Biochemist: The target is a DUF1617 family protein from Carnobacteriaceae: MKNYEIANINGVLMELLDQPIKGKLKFKLFKLKVELENKLKVVSETLKDVEDEEERTEIINEEQEVSFETFEESDLENLELSIRQLSALQPILKGEC

The starting binder is a nanobody, numbered sequentially along its chain: QVQLAESGGGLVQAGGSLRLSCAASGRLSDFNVAGWFRQAPGKERDFVAGINIIFRNIYYADSVKGRFTITRDNYKNTLYLQMDSLKPEDTAVYYCKGDDGFDYKSVGGGVWGQGTLVTVSS

Folding the sequences together gives this model.
Amino acid sequence: MKNYEIANINGVLMELLDQPIKGKLKFKLFKLKVELENKLKVVSETLKDVEDEEERTEIINEEQEVSFETFEESDLENLELSIRQLSALQPILKGEC
Amino acid sequence: QVQLAESGGGLVQAGGSLRLSCAASGRLSDFNVAGWFRQAPGKERDFVAGINIIFRNIYYADSVKGRFTITRDNYKNTLYLQMDSLKPEDTAVYYCKGDDGFDYKSVGGGVWGQGTLVTVSS
């Protein structure tokens, strides 16, 4: 999963915090949120002092392994999502890393 | 520690525009997220707009989408909020926040400015 995709998914998870979510899906999303935040911490520390835009672009386009339970399309049917939110979540549906 | 100072508040008629500024005493990139919150009289402090400083993702509360625009100036270490098509319900004290976490909507923790009052008359 590319670092910018990790950031985009994390942003959508923050938007979803205001929705009522049933127990199994809630815990699954919470575990994902924790994993993504751990990955984002590493990237943020790396980028903190990077001034060169080409170097920055390379880092945000780098891939990391993200450990999460596979999400099915039926999991997302229980959420009220915009098209933008659904598009950002695509990497977790196919088990892409 | 980086400090934040808001400016640009005032009185404006409904349908009008204002631009708020948030000057940082150091680098905005020392935060992971930064943004704008507002508090109307008798209400809780609410999220308005936010930016992930590192990844540059931008987020808006539904009530301000299409009317407000968050931007930043890298050279001045300043965060801006352009507020267009203002409504009386936008009347509040507006706060700038910077945070080392990734929850751009959180009202807990972080570094806050002093606030700037925006009044929108009908």

Structural biologist: Every structure and binding effect we discuss is computed, not measured.

Biochemist: The first round makes D103F in the binder's CDR3. Would you expect it to help engage the target?

Structural biologist: No, it is predicted to hinder engagement. D103 rests against the target's M14. Phenylalanine might seem a natural partner for methionine, but the variant cannot be placed reliably on the target, so the cause is unclear. The starting design stays.

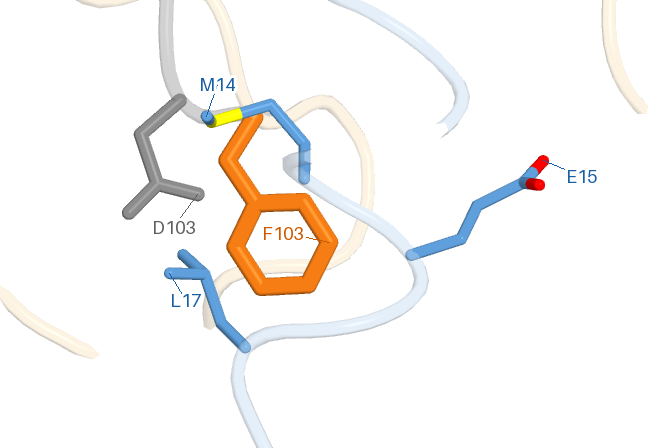
D103F near the target's M14, E15 and L17, with the old side chain gray, the new one orange and target residues blue. Each close-up shows one of several predicted models, with close polar atoms joined by dashes; only those that persist from model to model count as bonds in the text.

Biochemist: Which direction does affinity move with Y104Q, next door?

Structural biologist: Downward, in the prediction. Y104 also lies against the target's M14, and with glutamine no dependable complex emerges. A flexible amide probably cannot replace the broad face that a ring offers methionine. We keep tyrosine.

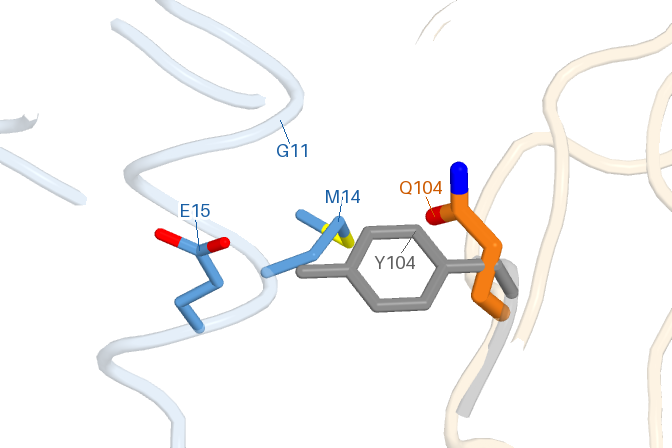
Y104Q with the target's G11, M14 and E15.

Biochemist: Would a variant with I54L and Y59N, both in CDR2, be preferred over the starting design?

Structural biologist: No, the starting design is expected to bind better. I54 sits against the target's S44 and L47, while Y59 covers its G11. Leucine shifts a branch point and asparagine removes a ring, but the variant's placement is uncertain and neither can be singled out. Both are dropped.

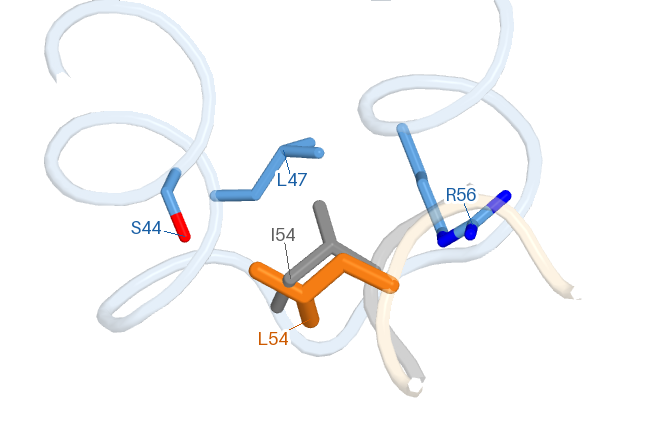
I54L with the target's S44, L47 and R56.

Biochemist: What is your best estimate for F102D with D103I: do they strengthen, weaken or preserve binding?

Structural biologist: They weaken it, by this estimate, and are discarded. The binder's F102 lies across the target's E37, L40 and K41, with D103 against M14. No trustworthy arrangement is found for the variant. Replacing a ring with a negative charge near E37 could be costly, though isoleucine may contribute too.

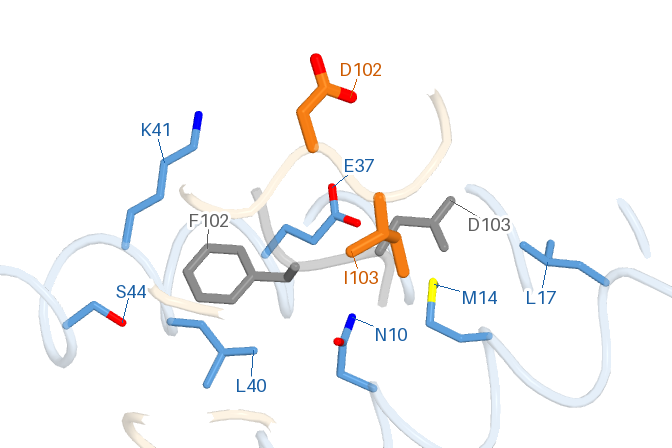
F102D and D103I laid onto the earlier design's pose, with the target's M14, L17, E37, L40 and K41.

Biochemist: Does F102W reduce the binder's affinity?

Structural biologist: No, predicted affinity increases, making this the best design so far. Tryptophan keeps the target's E37 and L40 and trades K41 for S44. The binder's D103 gains contact with the target's L17, while its F55 leaves the target's N3 and Y4. The larger ring may seat the loop a little differently while still covering the hydrophobic L40.

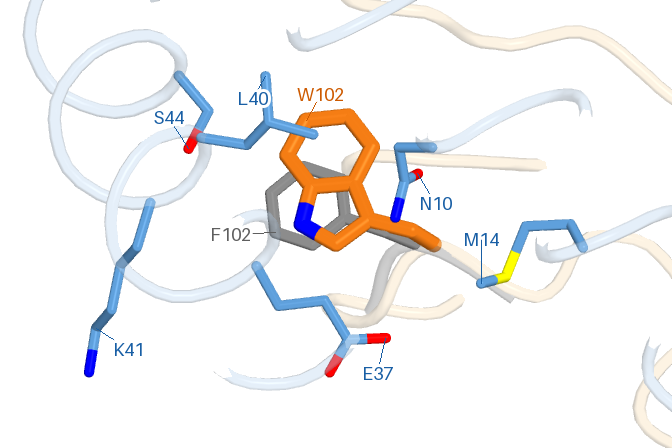
F102W with the target's E37, L40, K41 and S44.

Biochemist: The next round adds S29K and N32Q in CDR1. Would you expect them to help?

Structural biologist: Yes, they should help greatly, according to the prediction, and both are carried forward. S29 only grazes the target's K48, whereas lysine lies along it and hydrogen bonds to the backbone of L47 and V50. Q32 preserves the hydrogen bond that N32 makes to the target's S44.

The binder's I54 also gains the target's K48, and F55 gains S44 and L47, although W102 loses S44. Lysine's reach to the backbone at the end of a target helix is an attractive explanation, but the mutations arrive together and share the credit.

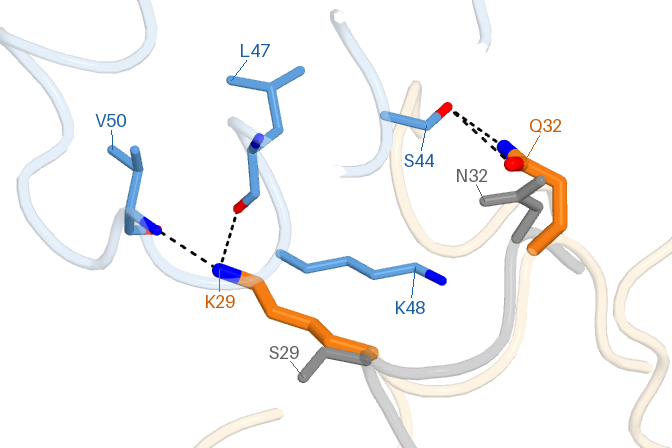
S29K and N32Q with the target's S44, L47, K48 and V50.

Biochemist: Which way does affinity go with Y104R?

Structural biologist: Sharply downward, as modelled, so tyrosine stays. Y104 now touches the target's M14 and E15. Arginine could in principle pair with that glutamate, yet the variant has no convincing binding position. Together with Y104Q, this suggests that the ring matters more than polar or charged groups here.

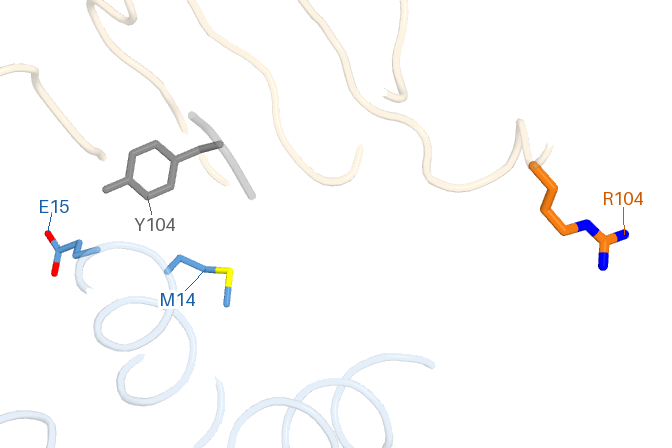
Y104R laid onto the earlier design's pose, with the target's M14 and E15.

Biochemist: Would Y59R with D103N be preferred over the best design so far?

Structural biologist: No, the existing design is predicted to bind better and is kept. The binder's Y59 contacts the target's G11 and E15. Arginine forms a salt bridge with E15, but leaves G11 and approaches the target's positive R84. N103 still touches the target's L17, while Y104 loses E15. Repulsion may offset the new bridge, though removing D103's charge could also matter.

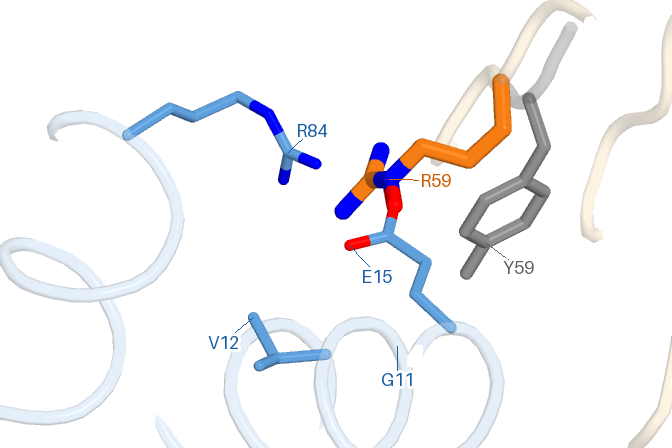
Y59R with the target's G11, E15 and R84.

Biochemist: How do you estimate W102G affects binding?

Structural biologist: It weakens it greatly, by this estimate, and is not kept. Tryptophan covers the target's E37 and L40, whereas glycine merely brushes N10 and M14. Elsewhere, the binder's Q32 loses its hydrogen bond to S44, I54 leaves K48, and K29 trades the L47 backbone for a salt bridge with the target's E51. D103 picks up M14, but a large side chain at 102 seems to steady the whole interface.

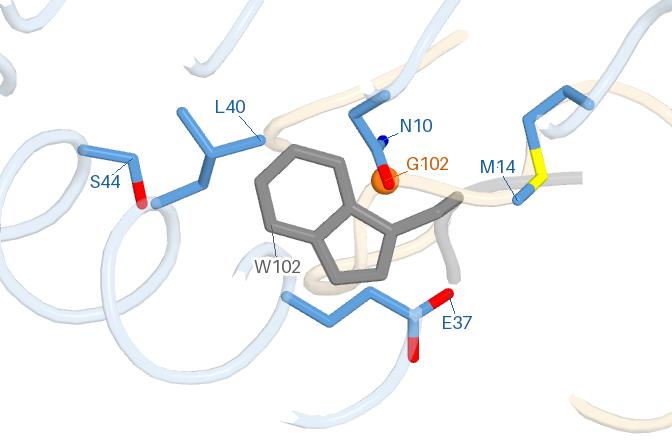
W102G with the target's N10, M14, E37 and L40.

Biochemist: Do I54T and F55Y together reduce affinity?

Structural biologist: Yes, computed affinity falls steeply, so both are dropped. T54 keeps the target's L47 and K48 and now hydrogen bonds to S44. Y55 retains phenylalanine's contacts with the target's A7, L40, V43, S44 and L47, adding hydrogen bonds to the backbone of L40 and S44.

However, the binder's N57 loses its bond to the target's N8, D103 leaves L17, and K29 again trades L47 for E51. Burying hydroxyls in a largely hydrophobic patch may cost more than their hydrogen bonds return, though I cannot separate the two mutations.

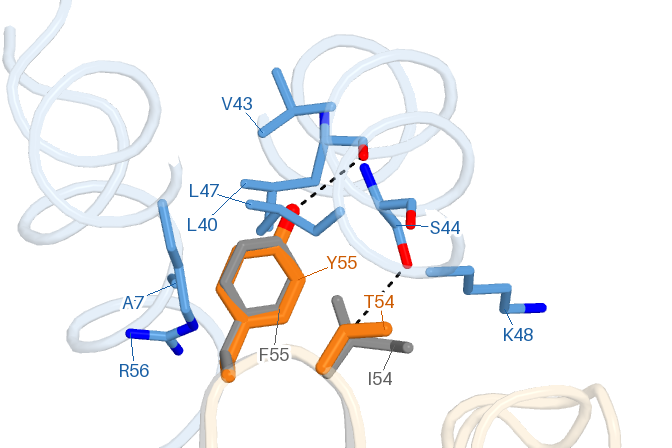
F55Y and I54T with the target's A7, L40, V43, S44, L47 and K48.

Biochemist: Would you expect F55T, on its own, to help?

Structural biologist: No, it is predicted to hinder engagement severely. F55 fits between A7 on one target helix and L40, V43, S44 and L47 on another. With threonine, the complex cannot be modelled reliably. A small polar side chain presumably leaves that space unfilled, so phenylalanine stays.

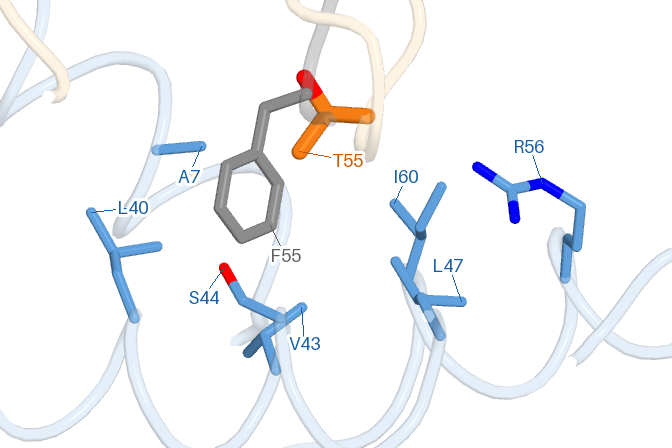
F55T with the target's A7, L40, V43, S44 and L47.

Biochemist: Where does affinity move with D30N in CDR1 plus I54M?

Structural biologist: Downward, by the prediction, and neither is retained. The binder's residue 30 only skims the target's K48 either way, and methionine keeps isoleucine's contacts with S44, L47 and K48. F55 loses the target's S44 and Y104 loses E15, but the contacts offer little explanation for the decline.

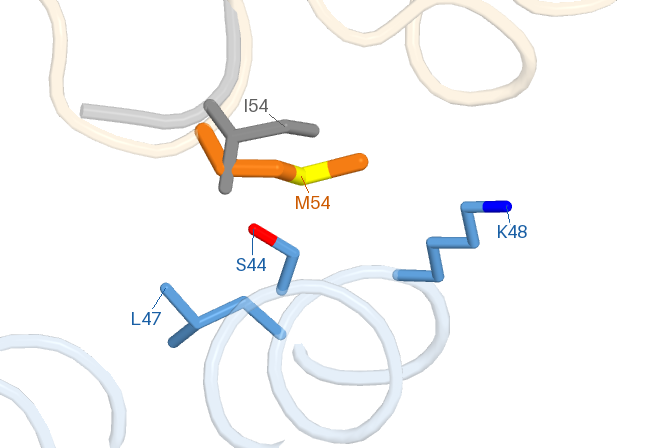
I54M with the target's S44, L47 and K48.

Biochemist: Would W102F, restoring the original residue, be preferred over the best design so far?

Structural biologist: Yes, it is expected to bind better and becomes the best design so far. Phenylalanine keeps the target's E37 and L40 and adds M14 and K41, although the binder's F55 loses S44. The preference between the two rings has reversed since S29K and N32Q came in. Perhaps those mutations seat the binder so that the smaller ring fits better between the target's helices.

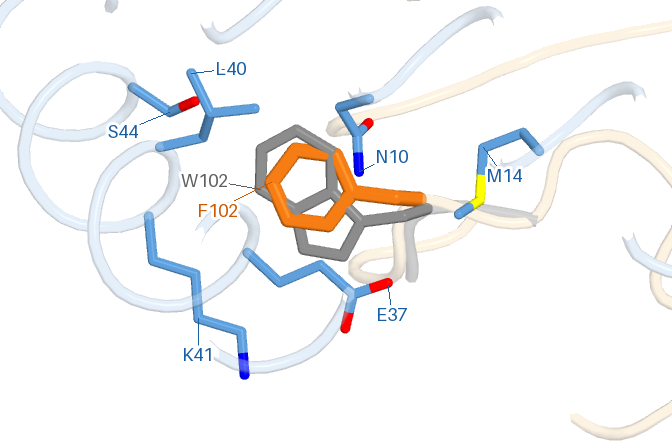
W102F with the target's M14, E37, L40 and K41.

Biochemist: By your estimate, does F55L strengthen, weaken or preserve binding?

Structural biologist: It is predicted to weaken it substantially, and we keep F55. Of the target's A7, L40, V43 and L47, leucine holds only L40, though it makes a backbone hydrogen bond with the target's R56. The binder's R27 and K29 also lose bonds to the backbone of K48 and L47, respectively. Hydrophobicity alone appears insufficient without the ring's size and shape.

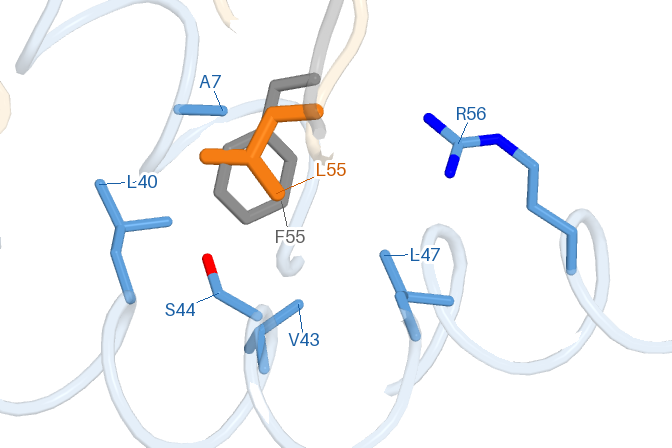
F55L with the target's A7, L40, V43, L47 and R56.

Biochemist: Does R56H, in the binder's CDR2, reduce affinity?

Structural biologist: Yes, modelled affinity decreases, so arginine stays. The binder's R56 forms a salt bridge with the target's E53 while lying against the target's own R56. Histidine relieves that like-charge pairing and hydrogen bonds to the target's arginine, but the bridge disappears, as does the bond from the binder's N57 to N8. Reaching E53 seems worth the repulsion.

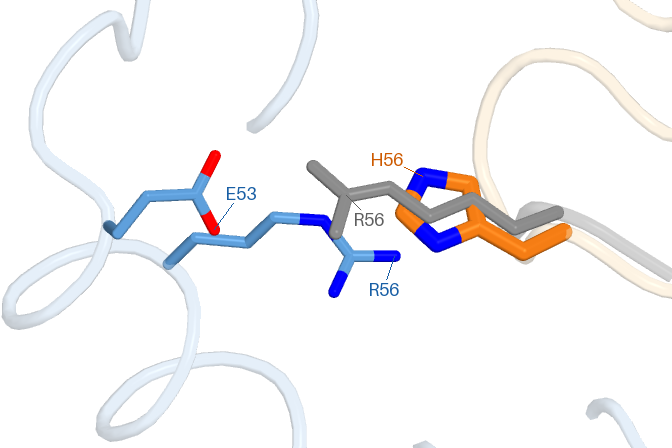
R56H with the target's E53 and R56.

Biochemist: Would you expect D103Y to help in this round?

Structural biologist: No, predicted engagement is about the same, and D103 remains. Tyrosine keeps aspartate's contact with the target's L17, adds M14 and hydrogen bonds to D18. Meanwhile the binder's K105 loses its salt bridge to D18, so gains and losses may cancel. The hydroxyl might explain the contrast with D103F, but that mutation was made in a different background.

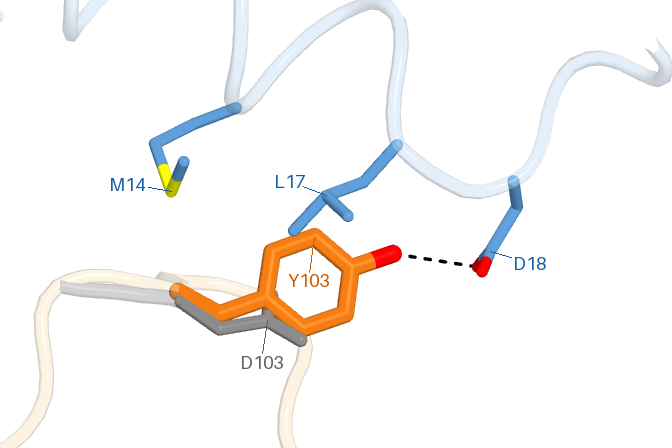
D103Y with the target's M14, L17 and D18.

Biochemist: Which direction does affinity take with Y59L?

Structural biologist: It stays roughly put in the prediction, and we keep tyrosine. Y59 lies against the target's G11 and E15, whereas leucine scarcely reaches E15. Those contacts apparently contribute little, which also cautions against blaming the earlier paired mutations' results on the loss of this ring.

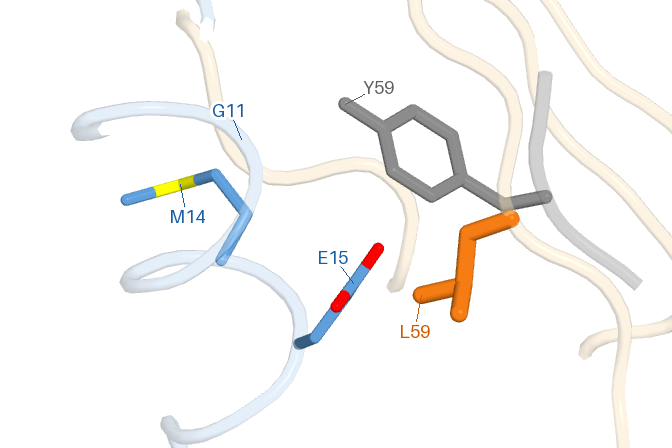
Y59L with the target's G11, M14 and E15.

Biochemist: Would the I54K variant be preferred?

Structural biologist: No, the best design so far is expected to bind better, and it stands. Lysine keeps the target's S44 and the backbone bond with its R56, but loses L47 and K48. The binder's K29 also leaves those two residues and pairs with the target's E51. A positive charge probably sits poorly beside a leucine and another lysine.

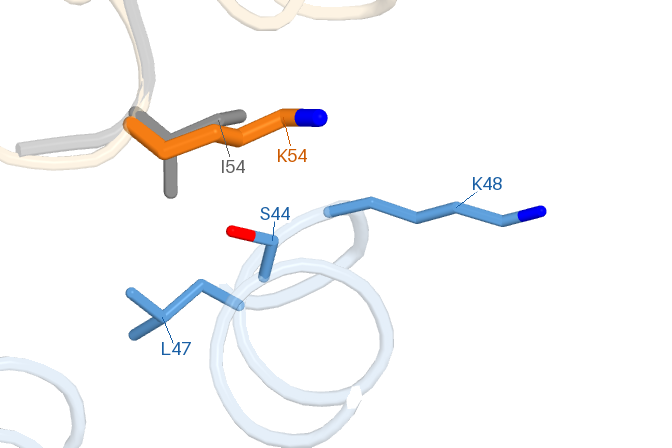
I54K with the target's S44, L47 and K48.

Biochemist: What is your estimate for R56M with F102V?

Structural biologist: Binding weakens greatly, by this estimate, and both are dropped. Methionine cannot form the salt bridge to the target's E53, and valine is probably too small to span M14, E37, L40 and K41 as F102 does. No credible complex emerges, so I cannot divide the loss between them.

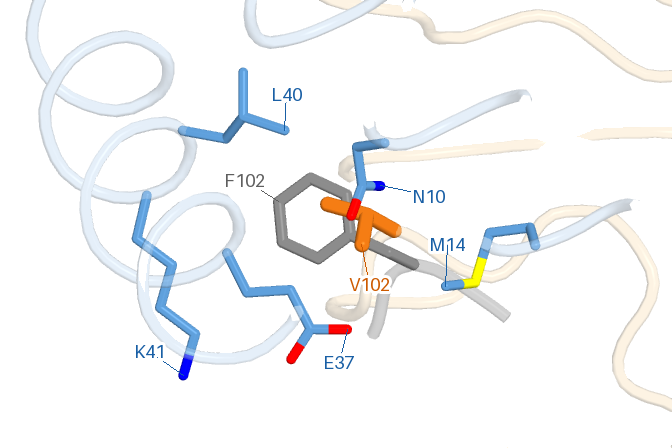
F102V with the target's M14, E37, L40 and K41.

Biochemist: Which design comes out best overall?

Structural biologist: The one carrying just S29K and N32Q, with position 102 back to phenylalanine. It is predicted to bind far better than the start, with a confidently modelled interface: QVQLAESGGGLVQAGGSLRLSCAASGRLKDFQVAGWFRQAPGKERDFVAGINIIFRNIYYADSVKGRFTITRDNYKNTLYLQMDSLKPEDTAVYYCKGDDGFDYKSVGGGVWGQGTLVTVSS

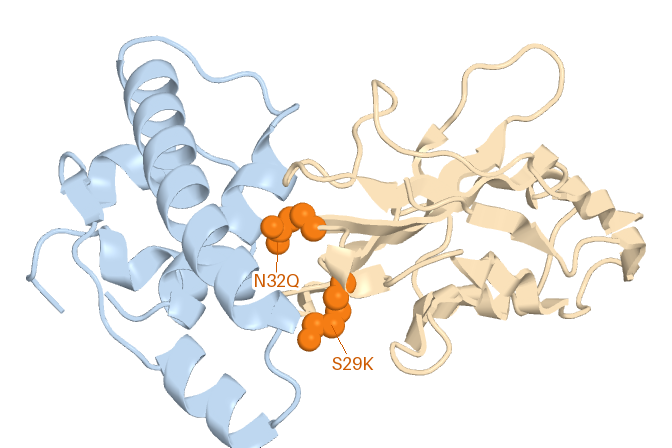
The whole final complex, with the target pale blue, the binder pale orange and side chains that differ from the start as orange spheres.

Biochemist: So what does this target want from a binder?

Structural biologist: The predictions favor aromatic rings against its helices: the binder's F55 among the target's A7, L40, V43 and L47, F102 across M14, E37, L40 and K41, and Y104 on M14. Tryptophan can also serve at 102, depending on the background. Beside F55, they favor isoleucine at 54, against the target's L47 and K48.

Around that core, they favor long polar side chains on the binder: K29 and Q32 as a pair, reaching the target's backbone around L47 to V50 and its S44, and R56 bridging to E53. Positions 59 and 103 allow some latitude, accepting leucine and tyrosine respectively without a predicted gain.

They argue against shrinking the side chain at 55 or 102, replacing Y104 with a flexible polar residue, or putting a positive charge at 54. Extra hydrogen bonds and salt bridges are no guarantee either, since several variants gain them and are still predicted to bind worse.